# Mutations in a 64-Residue Minibinder Against RNA 2',3'-Cyclic Phosphodiesterase

## Sequences and site

The target was RNA 2',3'-cyclic phosphodiesterase from *Halalkalibacter oceani*, possibly only one domain of it. The structures were predicted, and whether each change helped, hurt or preserved binding was likewise judged by computation, not by experiment.

Target sequence: MVKEMQPHYFLAVPVPQLIQSALHQEARQSGQLQFQRWVHPNDIHLTLVFLGGCTEKQLHELVQHGRSLVENWAPFSLTLSQSGSFGQKKQPRIFWVGVKASQQLAVYQSQLADLCRSLGFAVDQRPYAPHLTLARKWAGDEEYNGDGLALRNGQSWEVNEIILYESHVQQEPKYKTYQAFSLKGVQHESD

Starting binder sequence: DEDIDDATMRLAIYEDNGQVTVILYYDDDDEDEEDVIKLLQKVVKFLEKNGVKNIQYTLLPLYP

Predicted structure:
């Protein structure tokens, strides 16, 4: 049964406001990046698991088990990489900036996806491709050539929480925090 | 002559441990969610009429 009347939910790494604002402004100021829609700076995030519609029971179980899982995770750093796109090479549907490879992100995303599956969610089976979406649907008259841009390349931040976002498509910004999960694990990386 | 990068929807159906999972991926910039929901419901009803039981289903973003 499709859950038509409920907000959509997803789990994500929040992005610091200064980084959100800088990415948005720098991409738009280039003049060569012409998209139909730009993601509101406050909505820029790194998705871990998309969940779709959720019942209240599913949300309560997700919060309970999600807290137990995430509190054992050690805080870790993510570092911005270069821009990229999804869709047609010449007319992409999504413009994004990536993050440098992170073993912690990959392991934690996999653990979170597995938890969601165990709670009965239909979780995306495609390979995880971490990215921060900045804009949607190329609108320029010229061919898109925005891959590989160094939009704050090398800038890092510490991930110390994961957010369960509630999407309100009629609002701007449209994502509201439903629940925050703190990373409280100790950093014994060599273990 | 199809360009897979130009698709606005994709359907995935798989079975695991006796449960069938149906995922309809769509691009909300080009597709009305209400129409996509109706399509997903038609797919699920088709599977039910053909004897498939224990179905879970959802919509997901076409681009991750």
């Amino acid at each position: 049964m499709v859950k038509e009347m409920q907000p959509h939910y997803f789990l994500a790494v929040p992005v610091p406001q200064l980084i959100q604002s800088a990415l948005h402004q720098e991409a738009r100021q280039s003049g060569q990046l012409q998209f139909q829609r730009w993601v509101h700076p406050n909505d820029i995030h790194l998705t871990l698991v998309f969940l779709g519609g959720c019942t209240e029971k599913q949300l309560h179980e997700l919060v309970q088990h999600g807290r137990s899982l995430v509190e054992n995770w050690a805080p870790f750093s993510l570092t911005l990489s270069q821009s990229g796109s999804f869709g047609q090479k010449k007319q992409p549907r999504i413009f994004w900036v990536g993050v440098k490879a992170s073993q912690q992100l990959a392991v934690y995303q996999s653990q979170l996806a597995d938890l969601c599956r165990s709670l009965g969610f239909a979780v995306d089976q495609r390979p995880y491709a971490p990215h921060l979406t900045l804009a949607r649907k190329w609108a320029g008259d010229e061919e898109y050539n925005g891959d590989g841009l160094a939009l704050r390349n090398g800038q890092s931040w510490e991930v110390n929480e994961i957010i369960l976002y509630e999407s309100h498509v009629q609002q701007e910004p449209k994502y509201k925090t439903y629940q925050a999960f703190s990373l409280k694990g100790v950093q014994h990386e060599s273990d | 002559d199809e360009d897979i990068d130009d698709a606005t929807m994709r359907l995935a159906i798989y079975e695991d441990n006796g449960q069938v999972t149906v995922i309809l991926y769509y691009d909300d910039d080009d597709e009305d969610e209400e129409d996509v929901i109706k399509l997903l419901q038609k797919v699920v009803k088709f599977l039910e009429k053909n004897g498939v039981k224990n179905i879970q289903y959802t919509l997901l973003p076409l681009y991750p």

The modelled site on the target combined a basic region (R37, R93, R126, R136, K137) with aromatic surface at F50 and F86 and a loop running from G120 to R126. The starting binder met the basic region with acidic loop residues: D27, D29 and D30 each formed salt bridges there, as did D6 and D28. Its strand residues Q56 and T58 lay against the target's A122, and L60 against F50 and D124. Near the C-terminus, Y63 contacted F86, G87, R93 and I94, while P64 contacted F86 and H131.

## 1. T58S and L60E

This design paired T58S with L60E, both on strand 3 of the binder. Together they were predicted to be severely damaging, and the starting design remained the current lead. T58 had touched the target's A122, and L60 had rested on F50 and D124. The mutated binder could not be placed on the target with confidence, so its contacts cannot be read. An acid facing D124 would be expected to suffer charge repulsion, but the pair was not separated.

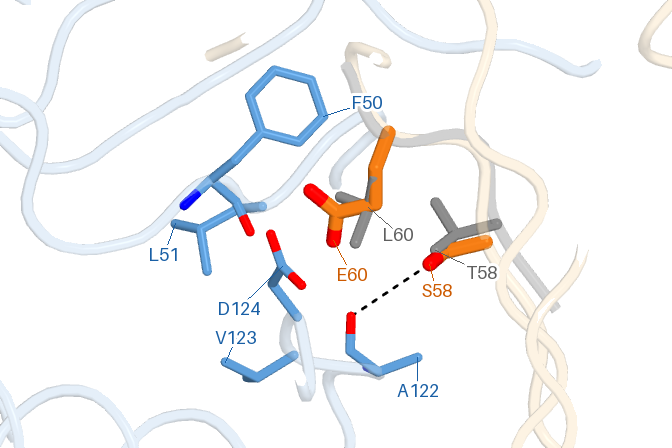
Close-up of L60E and T58S, with the old side chains in gray, the new ones in orange and target residues F50, L51, A122, V123 and D124 in blue. In every panel, a dashed line is a polar contact in that particular model; the text counts only contacts that most of the models share.

## 2. E33V and L60Q

E33V, on helix 1, was combined with L60Q on strand 3. The pair was predicted to be tolerated, with no clear change, and was not carried forward. E33 had hydrogen-bonded to the target's H8, and V33 made no steady contact. Q60 kept the packing on F50 and D124, and its side chain added hydrogen bonds to the backbone of F50 and A122. The polar gain at 60 may have offset the loss at 33.

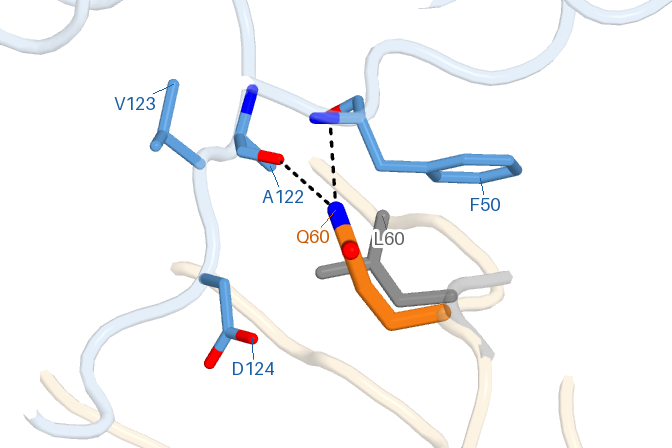
Close-up of L60Q with target residues F50, A122, V123 and D124.

## 3. D3N and Q41L

D3N in the N-terminal loop and Q41L on helix 1 were tested together. They were predicted to be tolerated, and the current lead stayed in place. Before the change, D3 only grazed the target's Q88 and Q41 only grazed E4; afterwards neither residue had a steady contact. D6 also lost its packing on Q88, though not its other interactions. The small effect probably reflects how little either side chain had contributed.

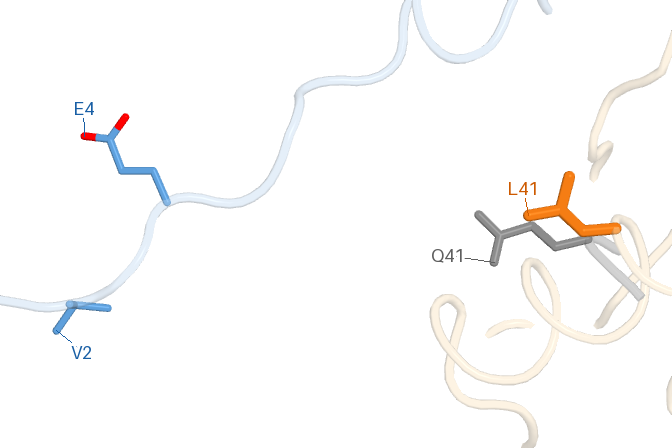
Close-up of Q41L with target residues V2 and E4.

## 4. D28E and L60H

This design joined D28E, in the acidic loop, to L60H on strand 3. The combination was predicted to be advantageous and became the current lead. E28 preserved the salt bridge that D28 had made with the target's R136. H60 kept the packing of L60 on F50 and D124 and added a hydrogen bond to D124. An aromatic, polar side chain plausibly suits a spot bordered by a phenylalanine and an acid, although the two mutations were not tested apart.

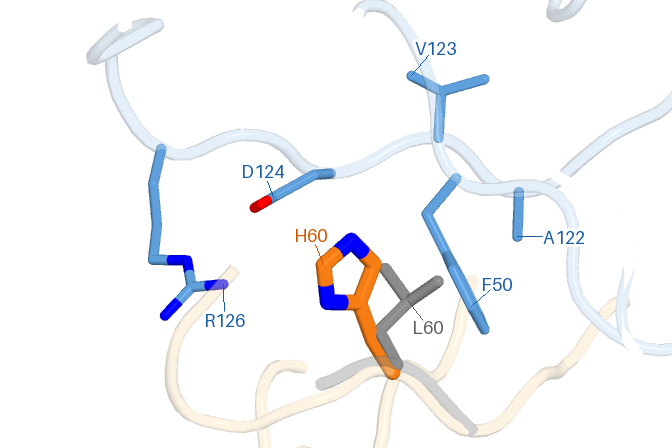
Close-up of L60H with target residues F50, A122, V123, D124 and R126.

## 5. Y26L and Y63F

Y26L on strand 2 was paired with Y63F in the C-terminal loop. The pair was predicted to be damaging, so the current lead was kept. Y26 had made only marginal contact with the target's H8, and L26 made none that was steady. F63 still packed on F86, R93 and I94 but no longer on G87. Elsewhere, the D29 salt bridge with R136 and the E33 hydrogen bond to H8 disappeared. Both mutations removed a hydroxyl group, and the loss of polarity may have mattered, but the contacts do not show which change was responsible.

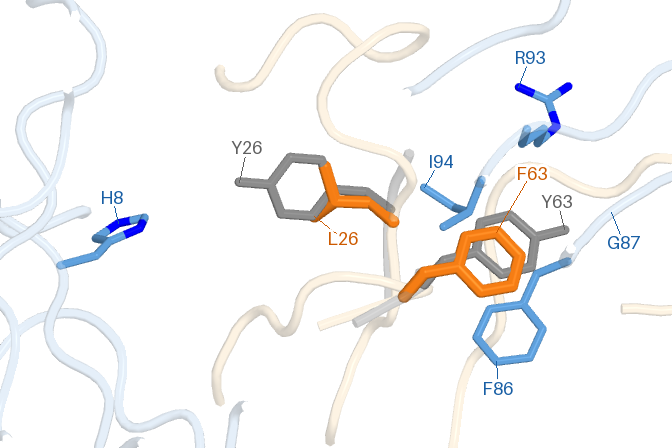
Close-up of Y63F and Y26L with target residues H8, F86, G87, R93 and I94.

## 6. Q41L

Q41L was tested alone, on helix 1 of the current lead. It was predicted to be tolerated and was not adopted. Neither Q41 nor L41 had a steady contact with the target, which fits the lack of effect. A hydrogen bond from the binder's Y14 to the target's Q125 was lost, evidently at little predicted cost.

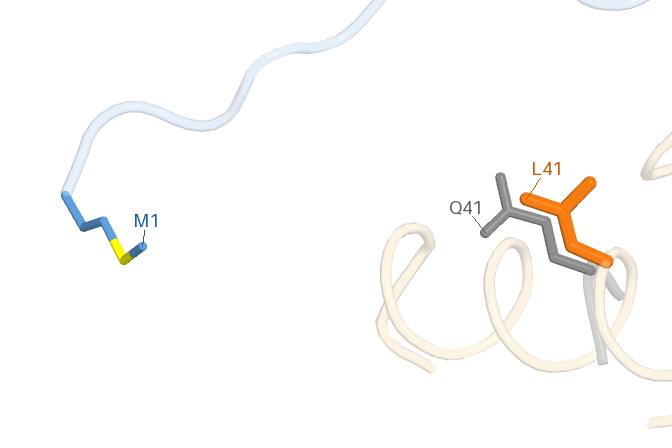
Close-up of Q41L with target residue M1.

## 7. Y25R

The single mutation Y25R fell on strand 2. It was predicted to be tolerated, and the current lead did not change. Y25 had hydrogen-bonded to the target's D124 and packed on D124 and R126. R25 formed a salt bridge with D124 instead, but it also placed a positive charge near R126. That attraction and repulsion may roughly have cancelled. Among the wider shifts, E33 gained a hydrogen bond to Q6, while D6 lost its bond to Q88.

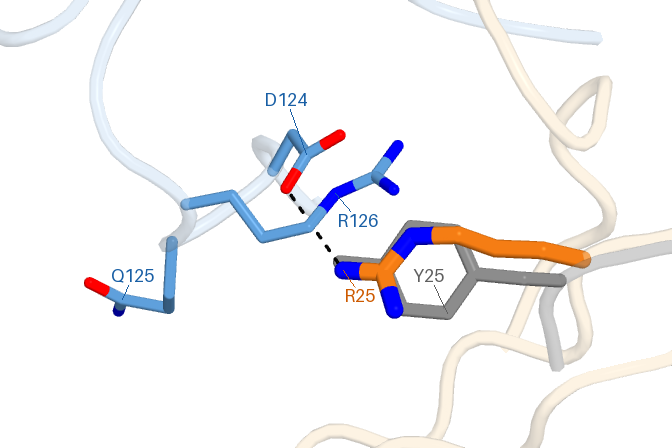
Close-up of Y25R with target residues D124, Q125 and R126.

## 8. E28D and L62H

E28D returned position 28 to its original residue, and L62H altered the C-terminal loop. Together they were predicted to be severely damaging, and the current lead was retained. D28 still formed the salt bridge with the target's R136. The backbone hydrogen bond from L62 to R126 was gone, and H62 packed on F50 instead. The whole binder was also modelled in a different position, so these local contacts cannot fully explain the result.

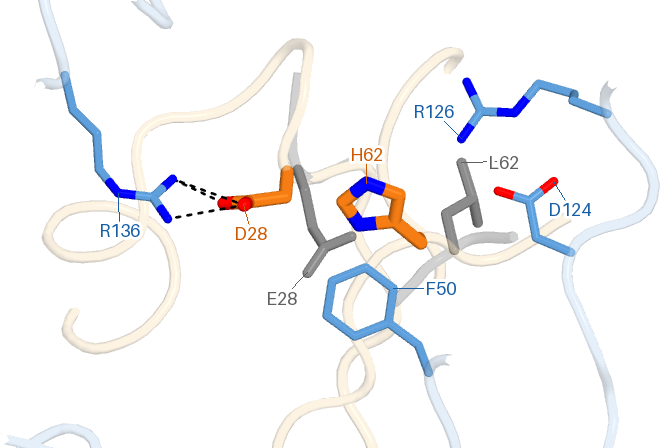
Close-up of E28D and L62H, the old binder laid onto the new pose, with target residues F50, D124, R126 and R136.

## 9. D30E and K45E

D30E lengthened an acid in the loop before helix 1, and K45E reversed a charge on that helix. The pair was predicted to be tolerated and was left out of the lead. E30 kept the salt bridges of D30 with the target's R93 and K137 and also packed on R93. Position 45 had no steady contact before or after. Keeping the negative charge at 30 probably explains the small effect.

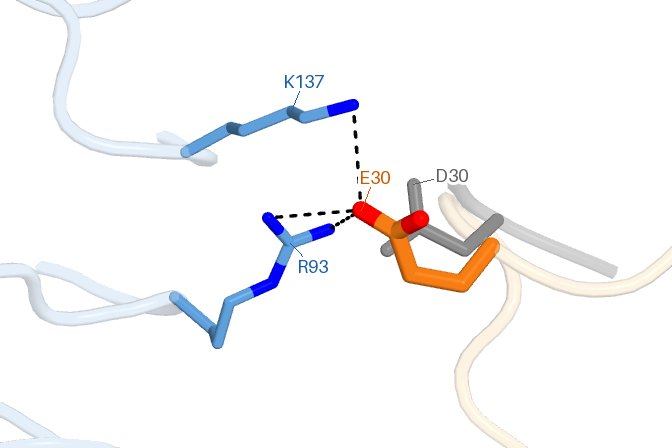
Close-up of D30E with target residues R93 and K137.

## 10. E28M and Q56M

Here methionine replaced both E28 in the acidic loop and Q56 on strand 3. The pair was predicted to be damaging, and the current lead stood. M28 lost the salt bridge with the target's R136, and D29 lost its own salt bridge to the same arginine. Q56 had packed on A122 and hydrogen-bonded to its backbone; M56 packed more widely, on G120, F121 and A122, without that bond. Lost polar interactions may account for the result, but this design could not assign it to either position.

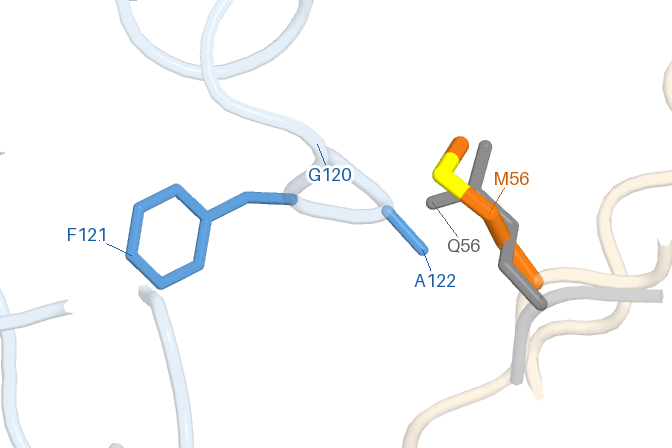
Close-up of Q56M with target residues G120, F121 and A122.

## 11. E28Q

E28Q changed position 28 alone. It was predicted to be tolerated, and the mutation was not taken up. The salt bridge between E28 and the target's R136 gave way to a marginal contact from Q28. Neighboring acids may have compensated for the missing charge.

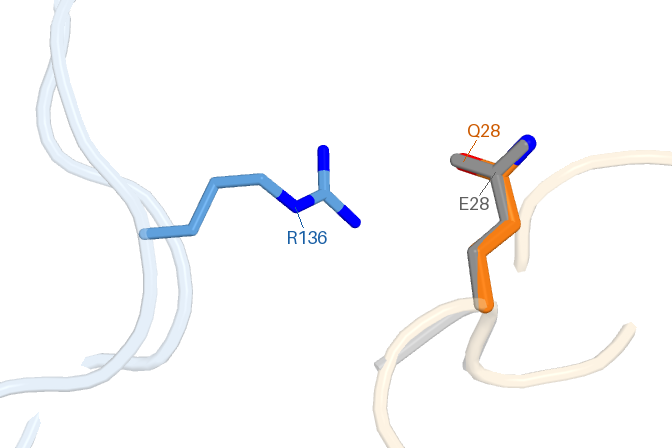
Close-up of E28Q with target residue R136.

## 12. I4L

I4L exchanged one aliphatic residue for another in the N-terminal loop. It was predicted to be tolerated, leaving the current lead as it was. Position 4 had no steady target contact with either residue, consistent with the small effect. The hydrogen bond from Y14 to the target's Q125 was again absent.

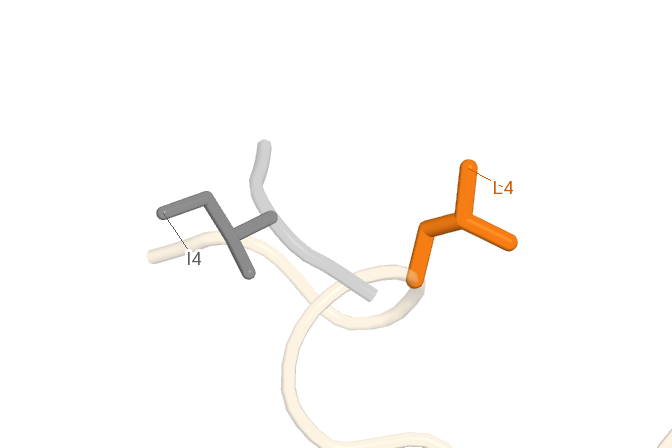
Close-up of I4L, the old binder laid onto the new pose, with no target residue close enough to be drawn.

## 13. Y25F and D29H

This design combined Y25F on strand 2 with D29H in the acidic loop. It was predicted to be damaging and was set aside. F25 still packed on the target's D124 and R126 but lost the hydrogen bond to D124. H29 packed on R37 and R136, without the salt bridges D29 had formed with both or its packing on K137. Losing an acid amid so many basic residues is a plausible cause, though the two changes were not separated.

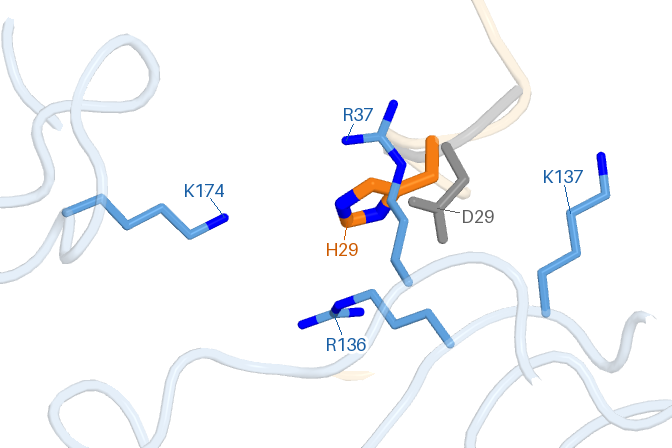
Close-up of D29H with target residues R37, R136, K137 and K174.

## 14. H60E

H60E was a single change on strand 3. It was predicted to be damaging, and H60 was kept. E60 still packed on the target's F50 and D124, but the hydrogen bond to D124 was replaced by two negative charges in proximity. Repulsion between them is the likely reason. Y63 also lost its packing on G87, and P64 its packing on F86.

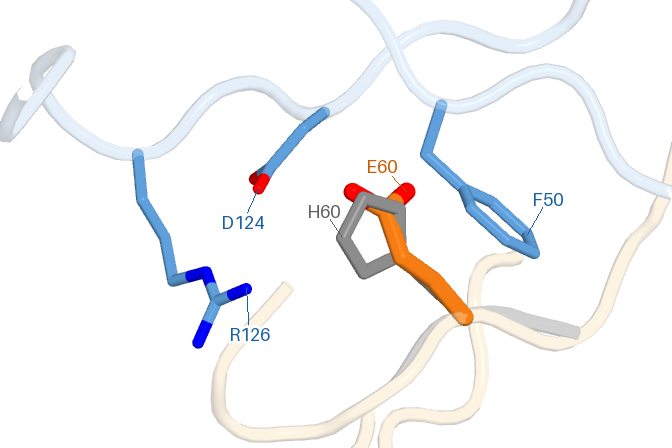
Close-up of H60E with target residues F50, D124 and R126.

## 15. P64M

P64M replaced the binder's last residue. Alone, it was predicted to be advantageous, and it entered the current lead. P64 had packed on the target's F86, whereas M64 packed on F10, T47 and F50. A longer, flexible nonpolar side chain probably suits this partly aromatic surface better. The gain came despite the loss of the backbone hydrogen bond from P61 to R126.

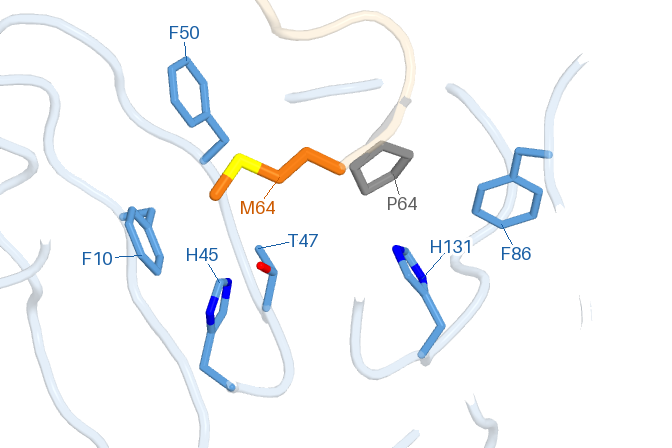
Close-up of P64M with target residues F10, H45, T47, F50, F86 and H131.

## 16. I37Y and Q56R

I37Y on helix 1 was joined with Q56R on strand 3. The pair was predicted to be advantageous and became the current lead. Y37 only grazed the target's K3, where I37 had made no steady contact. R56 packed on G120, F121 and A122, and its side chain hydrogen-bonded to the backbone of R117 and F121. Arginine's length and polarity offer a plausible reason, but a contribution from I37Y was not excluded.

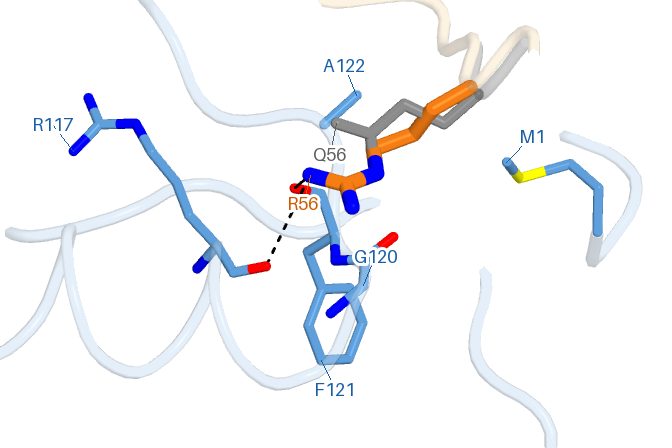
Close-up of Q56R with target residues M1, R117, G120, F121 and A122.

## 17. D16K

D16K reversed a charge on strand 1. It was predicted to be tolerated and was not adopted. Neither D16 nor K16 had a steady contact with the target, in keeping with the small effect. R56 lost its hydrogen bond to the backbone of F121.

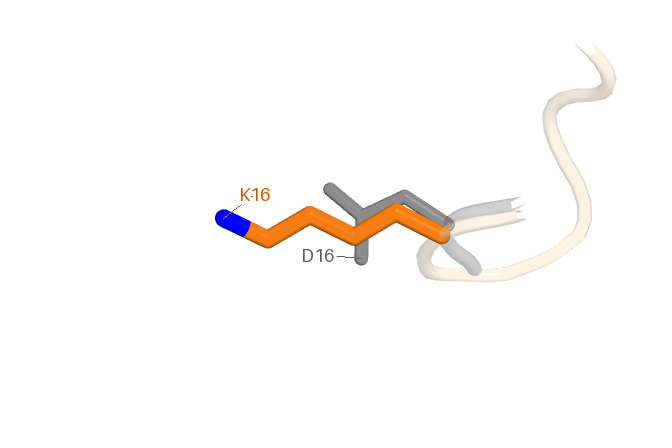
Close-up of D16K, with no target residue close enough to be drawn.

## The final design

The lead from design 16 was the overall best. It carried D28E, I37Y, Q56R, L60H and P64M, and was predicted to be strongly advantageous relative to the start.

Final binder sequence: DEDIDDATMRLAIYEDNGQVTVILYYDEDDEDEEDVYKLLQKVVKFLEKNGVKNIRYTLHPLYM

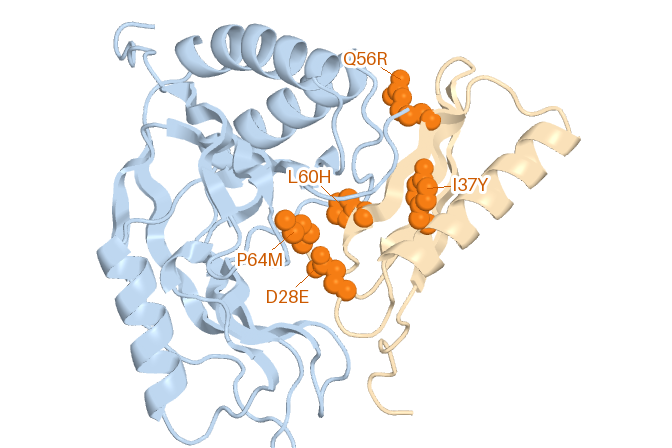
The whole final complex, with the target in pale blue, the binder in pale orange and the side chains that differ from the start as orange spheres.

## What this target wants from a binder

The predictions favor an acidic loop at positions 27 to 30, facing the target's R37, R93, R136 and K137. Either acid served at 30. At 28, glutamine alone was tolerated, so that single charge appears dispensable. Replacing D29 looks riskier, but it was tested only alongside Y25F.

On strand 3, position 60 favors a side chain that can pack on F50 and remain compatible with D124. Histidine did best, though it arrived with D28E; glutamate there is to be avoided. Position 56 favors a long, polar side chain that reaches the backbone around G120 to A122. Arginine is the leading choice, with the doubt that I37Y came with it.

At the C-terminus, methionine at 64 has the clearest support, since it was tested alone. Y63 and L62 are best left unchanged, although their replacements were tried only in pairs. Position 25 accepted arginine in place of tyrosine, so a polar or charged partner for D124 seems adequate. Positions 4, 16 and 41, which lacked steady contacts in the designs that tested them singly, offered little to gain from the changes tried.